# Fitting a helical minibinder to a Nudix hydrolase domain

The binder covers a surface built mostly from β-strands on a Nudix hydrolase domain-containing protein. Aromatic and aliphatic side chains lie across this surface, with charged residues among and around them. The binder has 64 residues in three helices, the first of which makes most of the contacts.

Target sequence: MYPRAKAFGIAIHHGRLLVQEYHTGDETYYRPLGGSIELGEKSAHTVIREFQEELHTEVEITNYLGCLENIFHLDGEIGHEIIQLYSLRLLDTSLYEMEKMNIQDEQTVSYAKWIPITAFIQKEKVLYPDGILNYIQKKKDEIL

Starting binder sequence: QTESELEDFADDILFELFIAKKRKISKKKRKKLAEKILEKLKKKLKPSSPLFKRAQRLLAKFLQ

Modelled complex:
């Protein structure tokens, strides 16, 4: 069992963050889009590939935001993710106009949504992994 | 499927269960979630595989 290498793409538009909506029971939580880094793949390419697969859009990587370590415990098991974070722009600009976008999934309907960053800051909505807002808020201030 | 892809699948399940427990979802909804996860496991893994058996044990603990 080894730490999992992942990469997430951070898209921001008019103070809103592009996130995937998840459900566990009747609880809703959110994560940025991305996925696992494949063997031989640079992490920026992981983000490009994942956005193409899930939202059918090309993206332009704009900045490297840093590496986030996510470690969590459940019933004697340890989850451990090492996450490369990138900011980006969507080249399919129609996606900026959509309230929700279908994410390709084999058997479940899931959605990407534009959620106000303030909703995560004020804890009205739950964003994972823990600590990711620090990367988003710092880089948002530097970019905007 | 590679062993890396199967480990990614197992970690995704672990995270989903972690969030469910942290958010204190009801026992009824935990049962439904575990059933949904078990269906995903059966499609992805052979029941004899170490990863399947490990996930099964985790689901049993999650329902307690």
């Amino acid at each position: 069992m080894y730490p999992r290498a992942k990469a997430f793409g951070i898209a921001i538009h008019h103070g809103r963050l592009l996130v995937q909506e998840y459900h566990t029971g009747d609880e809703t939580y959110y994560r940025p889009l991305g996925g696992s880094i494949e063997l031989g793949e640079k992490s920026a390419h992981t983000v490009i590939r994942e956005f193409q697969e899930e939202l059918h859009t090309e993206v332009e990587i704009t900045n490297y935001l840093g590496c986030l370590e996510n470690i969590f415990h459940l019933d004697g098991e340890i989850g451990h993710e090492i996450i490369q974070l990138y900011s980006l722009r969507l080249l399919d600009t129609s996606l900026y106009e959509m309230e929700k976008m279908n994410i390709q999934d084999e058997q479940t309907v899931s959605y990407a949504k534009w959620i106000p960053i303030t909703a995560f800051i004020q804890k009205e909505k739950v964003l994972y992994p823990d600590g990711i807002l620090n990367y988003i808020q710092k880089k948002k201030d530097e970019i905007l | 499927q590679t062993e890396s892809e199967l480990e990614d699948f197992a970690d995704d399940i672990l995270f989903e269960l972690f969030i469910a427990k942290k958010r204190k979802i009801s026992k009824k909804k935990r049962k439904k979630l575990a059933e949904k996860i078990l269906e995903k496991l059966k499609k992805k893994l052979k029941p004899s595989s170490p990863l399947f058996k490990r996930a099964q044990r985790l689901l049993a603990k999650f329902l307690q």

All structures and binding effects here are computed, so they are plausible estimates and not measurements. Each step makes one or more replacements in the reference, meaning the best design so far, which is initially the starting binder.

## Step 1: R54H

With R54H, the predicted complex is about as stable as the reference. Binder Arg54, in helix 3, rests against target Met1 and forms a salt bridge with target Glu77, whereas histidine only grazes Glu77. The bridge appears dispensable, but the reference is kept.

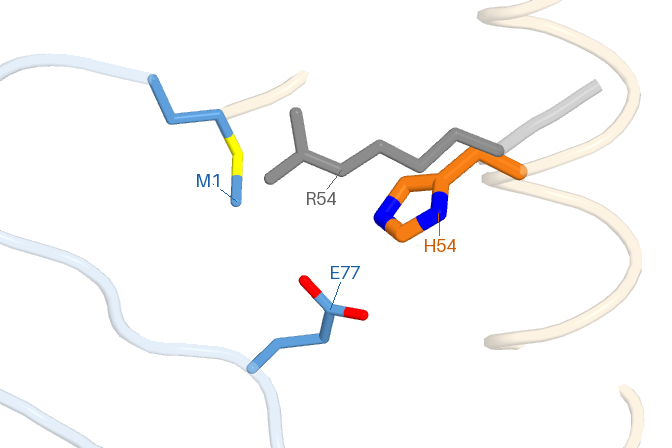
R54H beside target Met1 and Glu77, with the old side chain gray, the new one orange and target residues blue. Dashes in these pictures mark polar contacts in a single prediction; some don't hold up in repeat predictions, and the text doesn't count them.

## Step 2: L17R + R54K

Predicted binding deteriorates with L17R + R54K, and the variant cannot be placed reliably on the target. In the reference, binder Leu17 in helix 1 meets target Leu74. Lysine preserves the charge at position 54, so disturbing the leucine pair is the likelier cause, though the replacements are not separated.

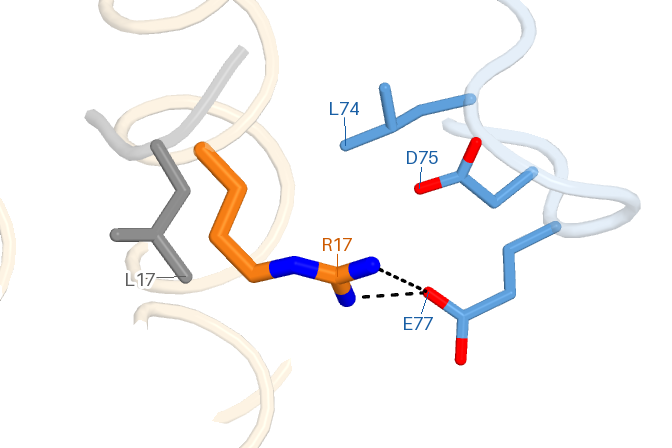
L17R near target Leu74, Asp75 and Glu77.

## Step 3: E35K

For E35K, the computed verdict is steady binding. Neither glutamate nor lysine at this helix 2 position has a lasting contact with the target, which probably explains why reversing the charge matters so little. Glu35 stays.

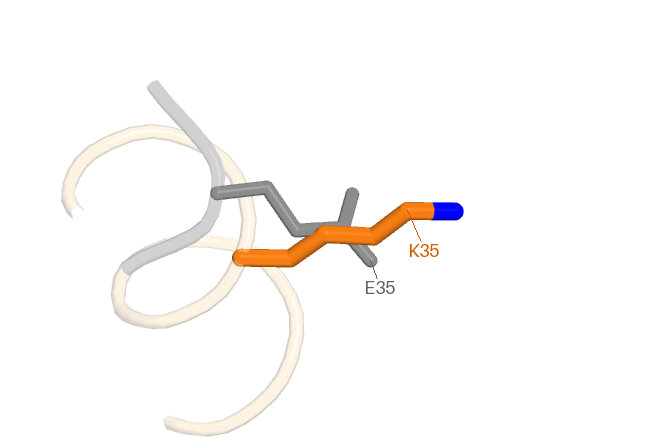
E35K, with no target residue close enough to show.

## Step 4: L17A

Of the reference and the L17A variant, the reference is the better predicted binder. Alanine offers much less nonpolar surface to target Leu74, and the binding arrangement becomes uncertain. This lone replacement shows that position 17 matters, whether through that contact or by supporting the binder's fold.

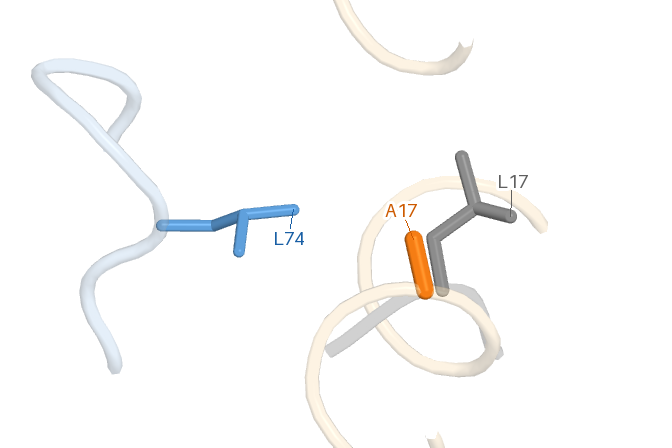
L17A opposite target Leu74.

## Step 5: S4W

Carrying S4W, the modelled complex appears as stable as the reference. Near the start of helix 1, tryptophan keeps the backbone hydrogen bond to target Arg4 but trades serine's other bond to that residue for contact with target Ser36 and Glu38. The exchange seems even, and Ser4 remains.

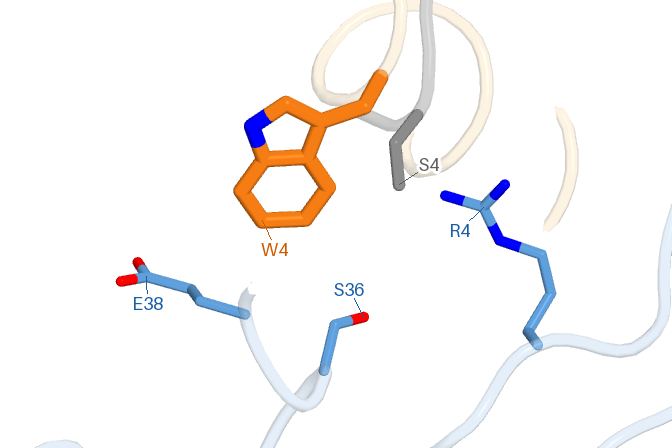
S4W among target Arg4, Ser36 and Glu38.

## Step 6: F18N + A20V

Relative to the reference, F18N + A20V weakens predicted binding and leaves no dependable model of the complex. Asparagine removes the aromatic ring that binder Phe18 lays against target Phe72. Valine adds bulk where binder Ala20 meets target Thr24, and is less suited to a helix. Either could be responsible.

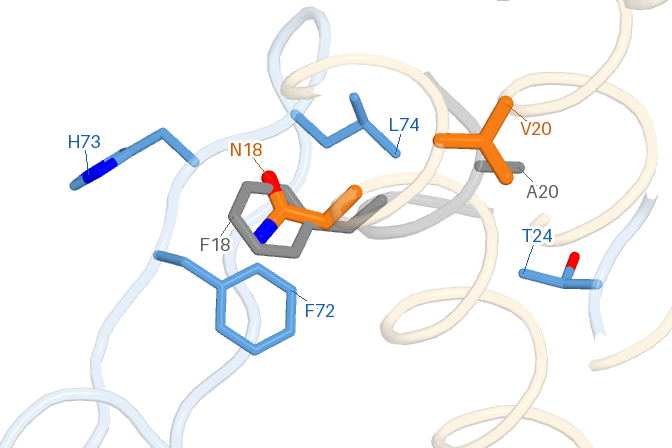
F18N + A20V with target Thr24, Phe72, His73 and Leu74.

## Step 7: D11H

The computed verdict on D11H is improved binding. Binder Asp11, in helix 1, forms a salt bridge with target Arg4. Histidine gives up the bridge but still touches Arg4, reaches the target's Phe72, Gly79 and Glu81, and hydrogen-bonds to the backbone of target His80. Binder Phe18 also gains contact with target Leu74.

A ring that both fills space and forms a hydrogen bond seems to suit this partly polar site better than a small acid does. The variant becomes the reference.

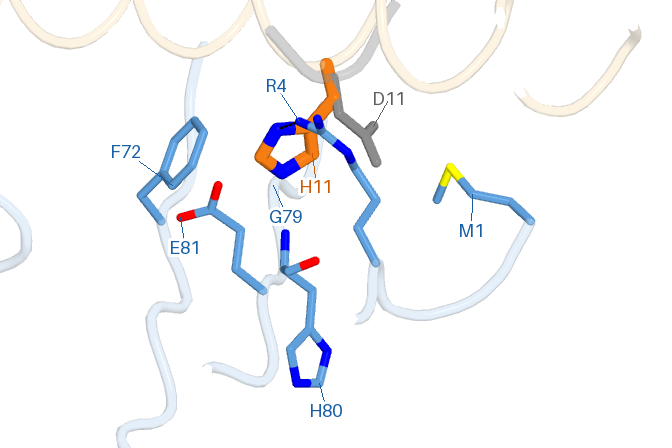
D11H surrounded by target Arg4, Phe72, Gly79, His80 and Glu81.

## Step 8: F18Y

Between the reference and the F18Y variant, the prediction favors neither. Tyrosine lies against target Phe72 and Leu74 just as phenylalanine does, and its hydroxyl adds no evident interaction. The reference is unchanged.

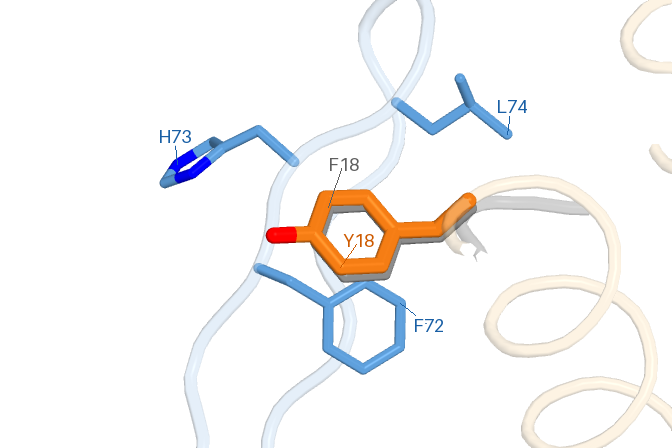
F18Y next to target Phe72, His73 and Leu74.

## Step 9: K22R + R23L

With K22R + R23L, the complex is predicted to be far more stable. At the end of helix 1, Arg22 preserves the salt bridge to target Asp130. Leu23 loses the bridge to target Glu27 but still lies against that residue, and it reaches target Tyr29 and Val126. Nearby, binder Phe18 gains target Tyr128, while binder Glu16, Ile19 and Ala20 lose contact with target Thr24.

Covering nonpolar surface may be worth more here than an exposed ion pair, although neither replacement is tested alone. Both are carried forward.

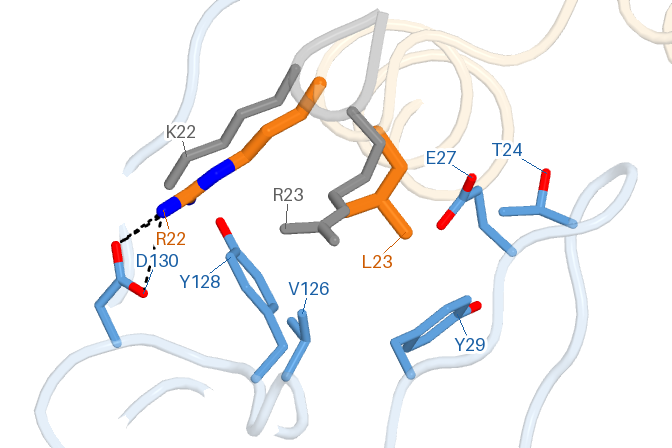
K22R + R23L facing target Glu27, Tyr29, Val126, Tyr128 and Asp130.

## Step 10: L23E + F62M

Predicted binding falls sharply with L23E + F62M. Binder Glu23 hydrogen-bonds to target Tyr128, but it loses Tyr29 and Val126 and brings a negative charge close to target Glu27. In helix 3, Met62 loses phenylalanine's faint contact with target Asp75. Repulsion and lost packing at position 23 offer a plausible explanation, though a cost from F62M cannot be excluded.

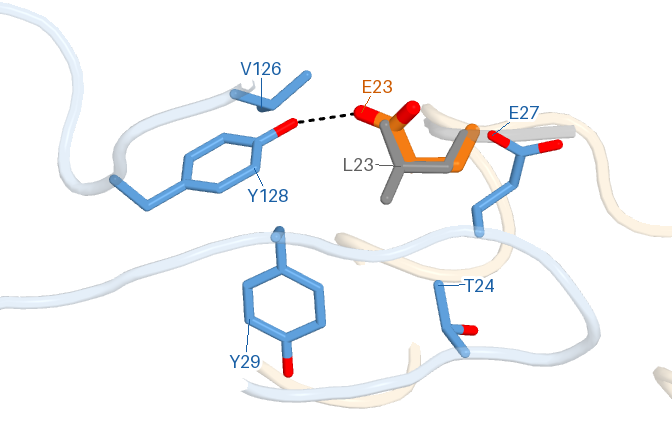
L23E near target Thr24, Glu27, Tyr29, Val126 and Tyr128.

## Step 11: L17Y + F18H

For L17Y + F18H, the computed verdict is much worse binding, with no trustworthy placement of the binder. Tyrosine is bulkier than the leucine facing target Leu74, and histidine is smaller and more polar than the phenylalanine facing target Phe72 and Tyr128. Either change could disrupt the fit to this hydrophobic patch.

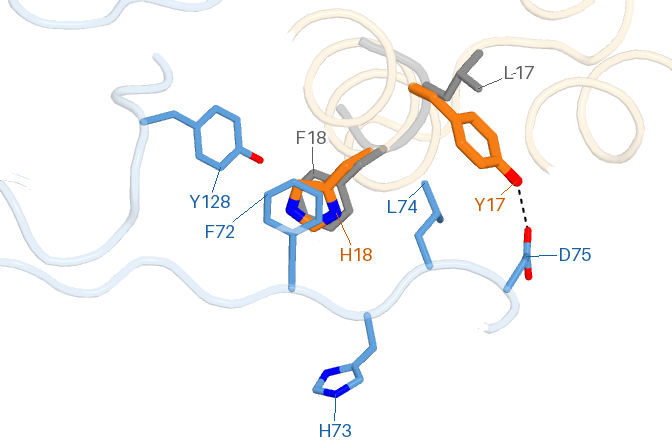
L17Y + F18H opposite target Phe72, Leu74 and Tyr128.

## Step 12: L17E + I25L

Compared with the L17E + I25L variant, the reference is by far the better predicted binder. Binder Glu17 scarcely reaches target Leu74, and binder Phe18 loses target Tyr128. In the loop after helix 1, Leu25 keeps target Thr24 and Glu27 but loses Gly25. New hydrogen bonds from binder Arg22 and Lys61 do not compensate. The result fits a preference for leucine at position 17, although I25L may contribute.

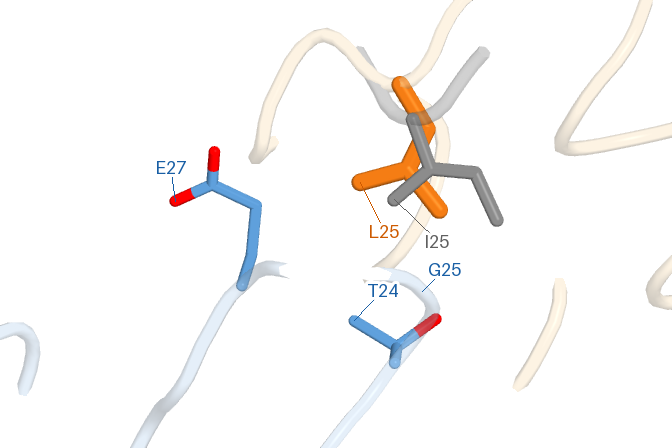
I25L beside target Thr24, Gly25 and Glu27.

## Step 13: K29H + K61E

Carrying K29H + K61E, the complex appears about as stable as the reference in the prediction. Binder His29, in helix 2, touches target Gly25 and Asp26 without lysine's salt bridge to the latter. Binder Glu61, in helix 3, places a like charge beside target Asp75. Water may soften both changes at these peripheral sites. Neither is adopted.

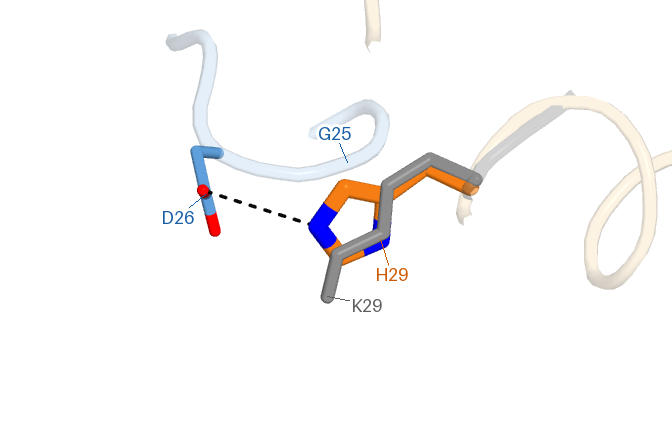
K29H beside target Gly25 and Asp26.

## Step 14: I25T

Modelled binding deteriorates with I25T. Binder Ile25 spans the target's Thr24, Gly25 and Glu27, whereas the smaller, more polar threonine reaches only Thr24. This loop position appears to need a larger nonpolar side chain, so isoleucine stays.

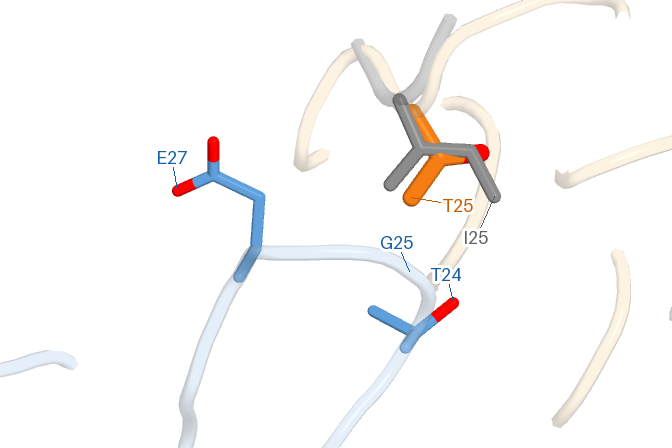
I25T against target Thr24, Gly25 and Glu27.

## Step 15: D8Y + F62K

The computed verdict on D8Y + F62K is a large loss of binding, and the binder's position is left unresolved. Tyrosine replaces the helix 1 aspartate that forms a salt bridge with target Arg4 and a hydrogen bond with target Ser36. Phe62 hardly meets the target, but a charge there might unsettle the binder's own packing. The two effects cannot be told apart.

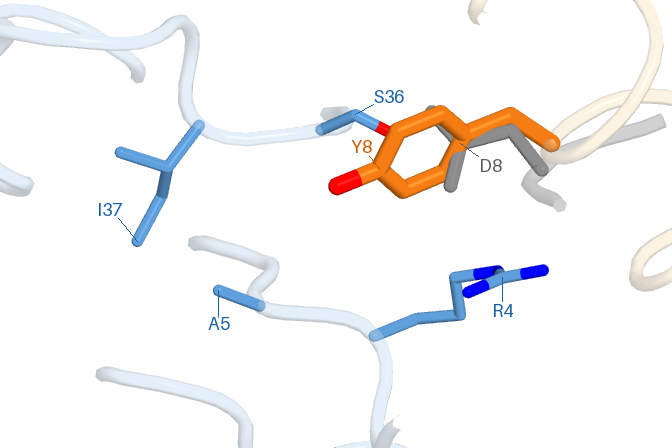
D8Y near target Arg4, Ala5, Ser36 and Ile37.

## Step 16: K43R

Neither the reference nor the K43R variant is clearly the better predicted binder. This helix 2 position keeps its charge and has no persistent target contact in either design. Binder Phe18 loses contact with target Tyr128 at no evident cost, and the reference stands.

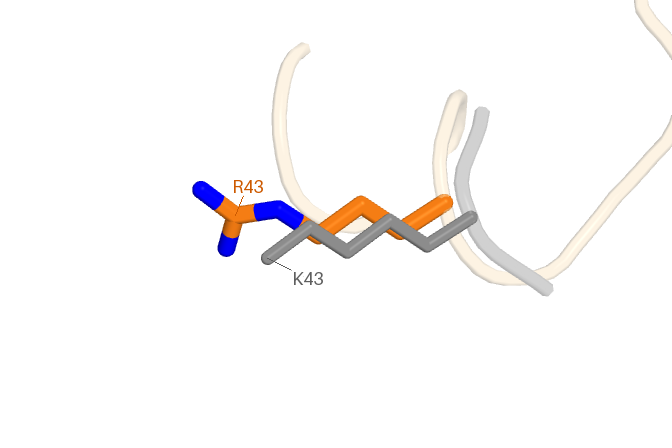
K43R, with no target residue near enough to be drawn.

## Step 17: F15I + F18Y

With F15I + F18Y, the predicted complex is more stable than the reference. In the middle of helix 1, Ile15 retains the target's Tyr29, Phe72 and Tyr128 but gives up Arg31. Binder Tyr18 keeps Phe72 and Tyr128. Binder Glu16 regains a backbone hydrogen bond with target Thr24, while binder Leu23 loses target Tyr29.

A smaller residue at position 15 may let the helix settle differently. F18Y alone is neutral in step 8, which points toward F15I, but that comparison uses an earlier reference. The pair is carried forward.

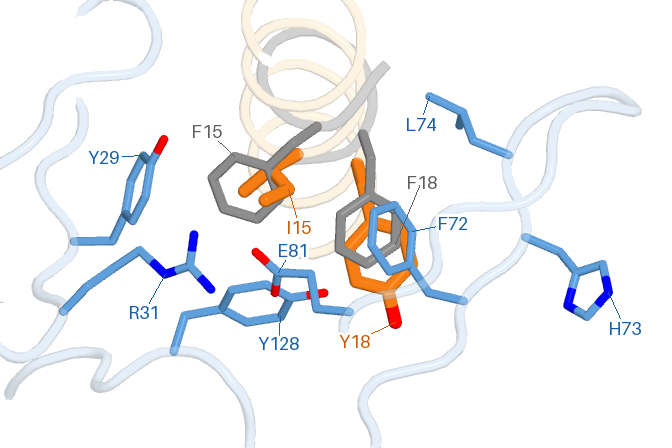
F15I + F18Y against target Tyr29, Arg31, Phe72 and Tyr128.

## Step 18: I15F + I19A

Relative to the reference, predicted binding declines with I15F + I19A. Binder Phe15 recovers target Arg31, but binder Ala19 touches only Tyr29 where isoleucine also covers Thr24 and Tyr128. Binder Glu16 loses its hydrogen bond too. Undoing F15I and shrinking position 19 may both contribute.

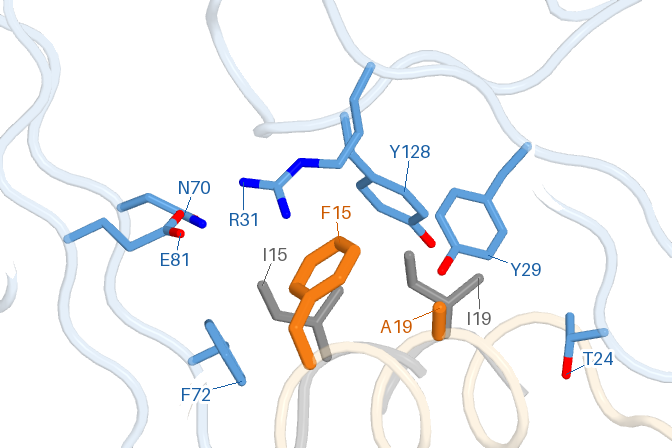
I15F + I19A with target Thr24, Tyr29, Arg31, Phe72 and Tyr128.

## Step 19: A20K + K29M

For A20K + K29M, the computed verdict is far weaker binding, and no convincing bound arrangement emerges. A long lysine may crowd the spot where binder Ala20 meets target Thr24, while methionine at binder position 29 cannot form the salt bridge to target Asp26. Step 13 tolerates losing that bridge, so crowding is the stronger suspect, though it is not isolated.

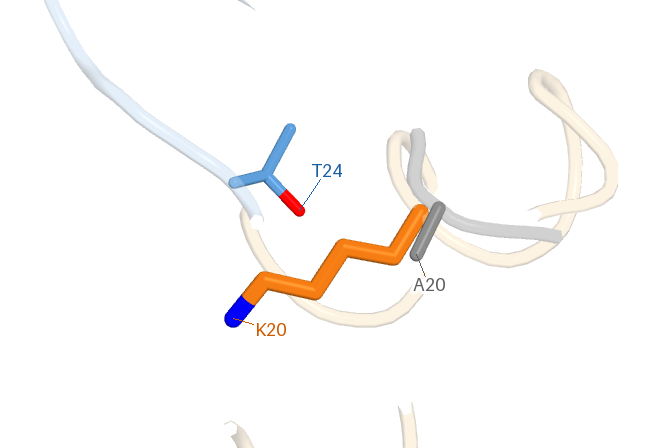
A20K beside target Thr24.

## The resulting design

The best design comes from step 17 and carries D11H + F15I + F18Y + K22R + R23L. It is predicted to bind far better than the starting binder, and its interface is modelled with confidence.

Final binder sequence: QTESELEDFAHDILIELYIAKRLKISKKKRKKLAEKILEKLKKKLKPSSPLFKRAQRLLAKFLQ

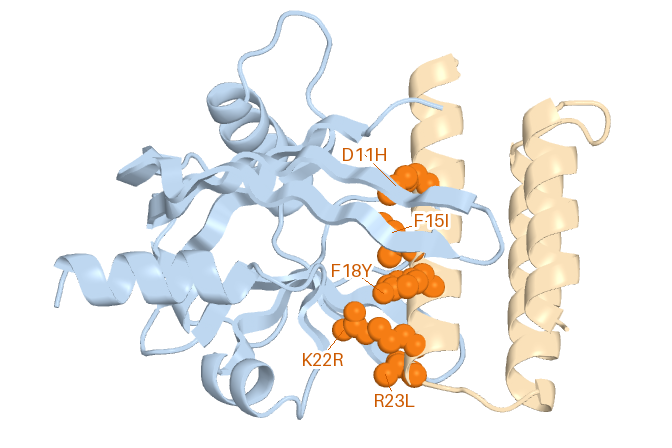
The whole final complex, with the target pale blue, the binder pale orange and side chains that differ from the start as orange spheres.

## What this target wants

The predictions favor a helix that lays nonpolar and aromatic side chains across the target's Tyr29, Phe72, Leu74 and Tyr128. On the binder, this means Leu14, Ile15, Ile19 and phenylalanine or tyrosine at position 18, supported by Leu58 in helix 3. Leu17 and Ile25 are worth keeping although neither is a steady contact in the final model, because a smaller residue at either position alone weakens predicted binding.

Around this center, the favored binder has His11 to combine packing with a hydrogen bond to the target backbone, Asp8 facing target Arg4, and Asp12 facing target Lys6. Arg22, paired with target Asp130, is favored together with a nonpolar Leu23. Binder positions 4, 35, 43, 54 and 61 tolerate the replacements tried.

Judging mostly from paired replacements, the predictions advise against charge at position 17, small polar residues at 18, bulk at 8 or 20, and an acid at 23 beside target Glu27.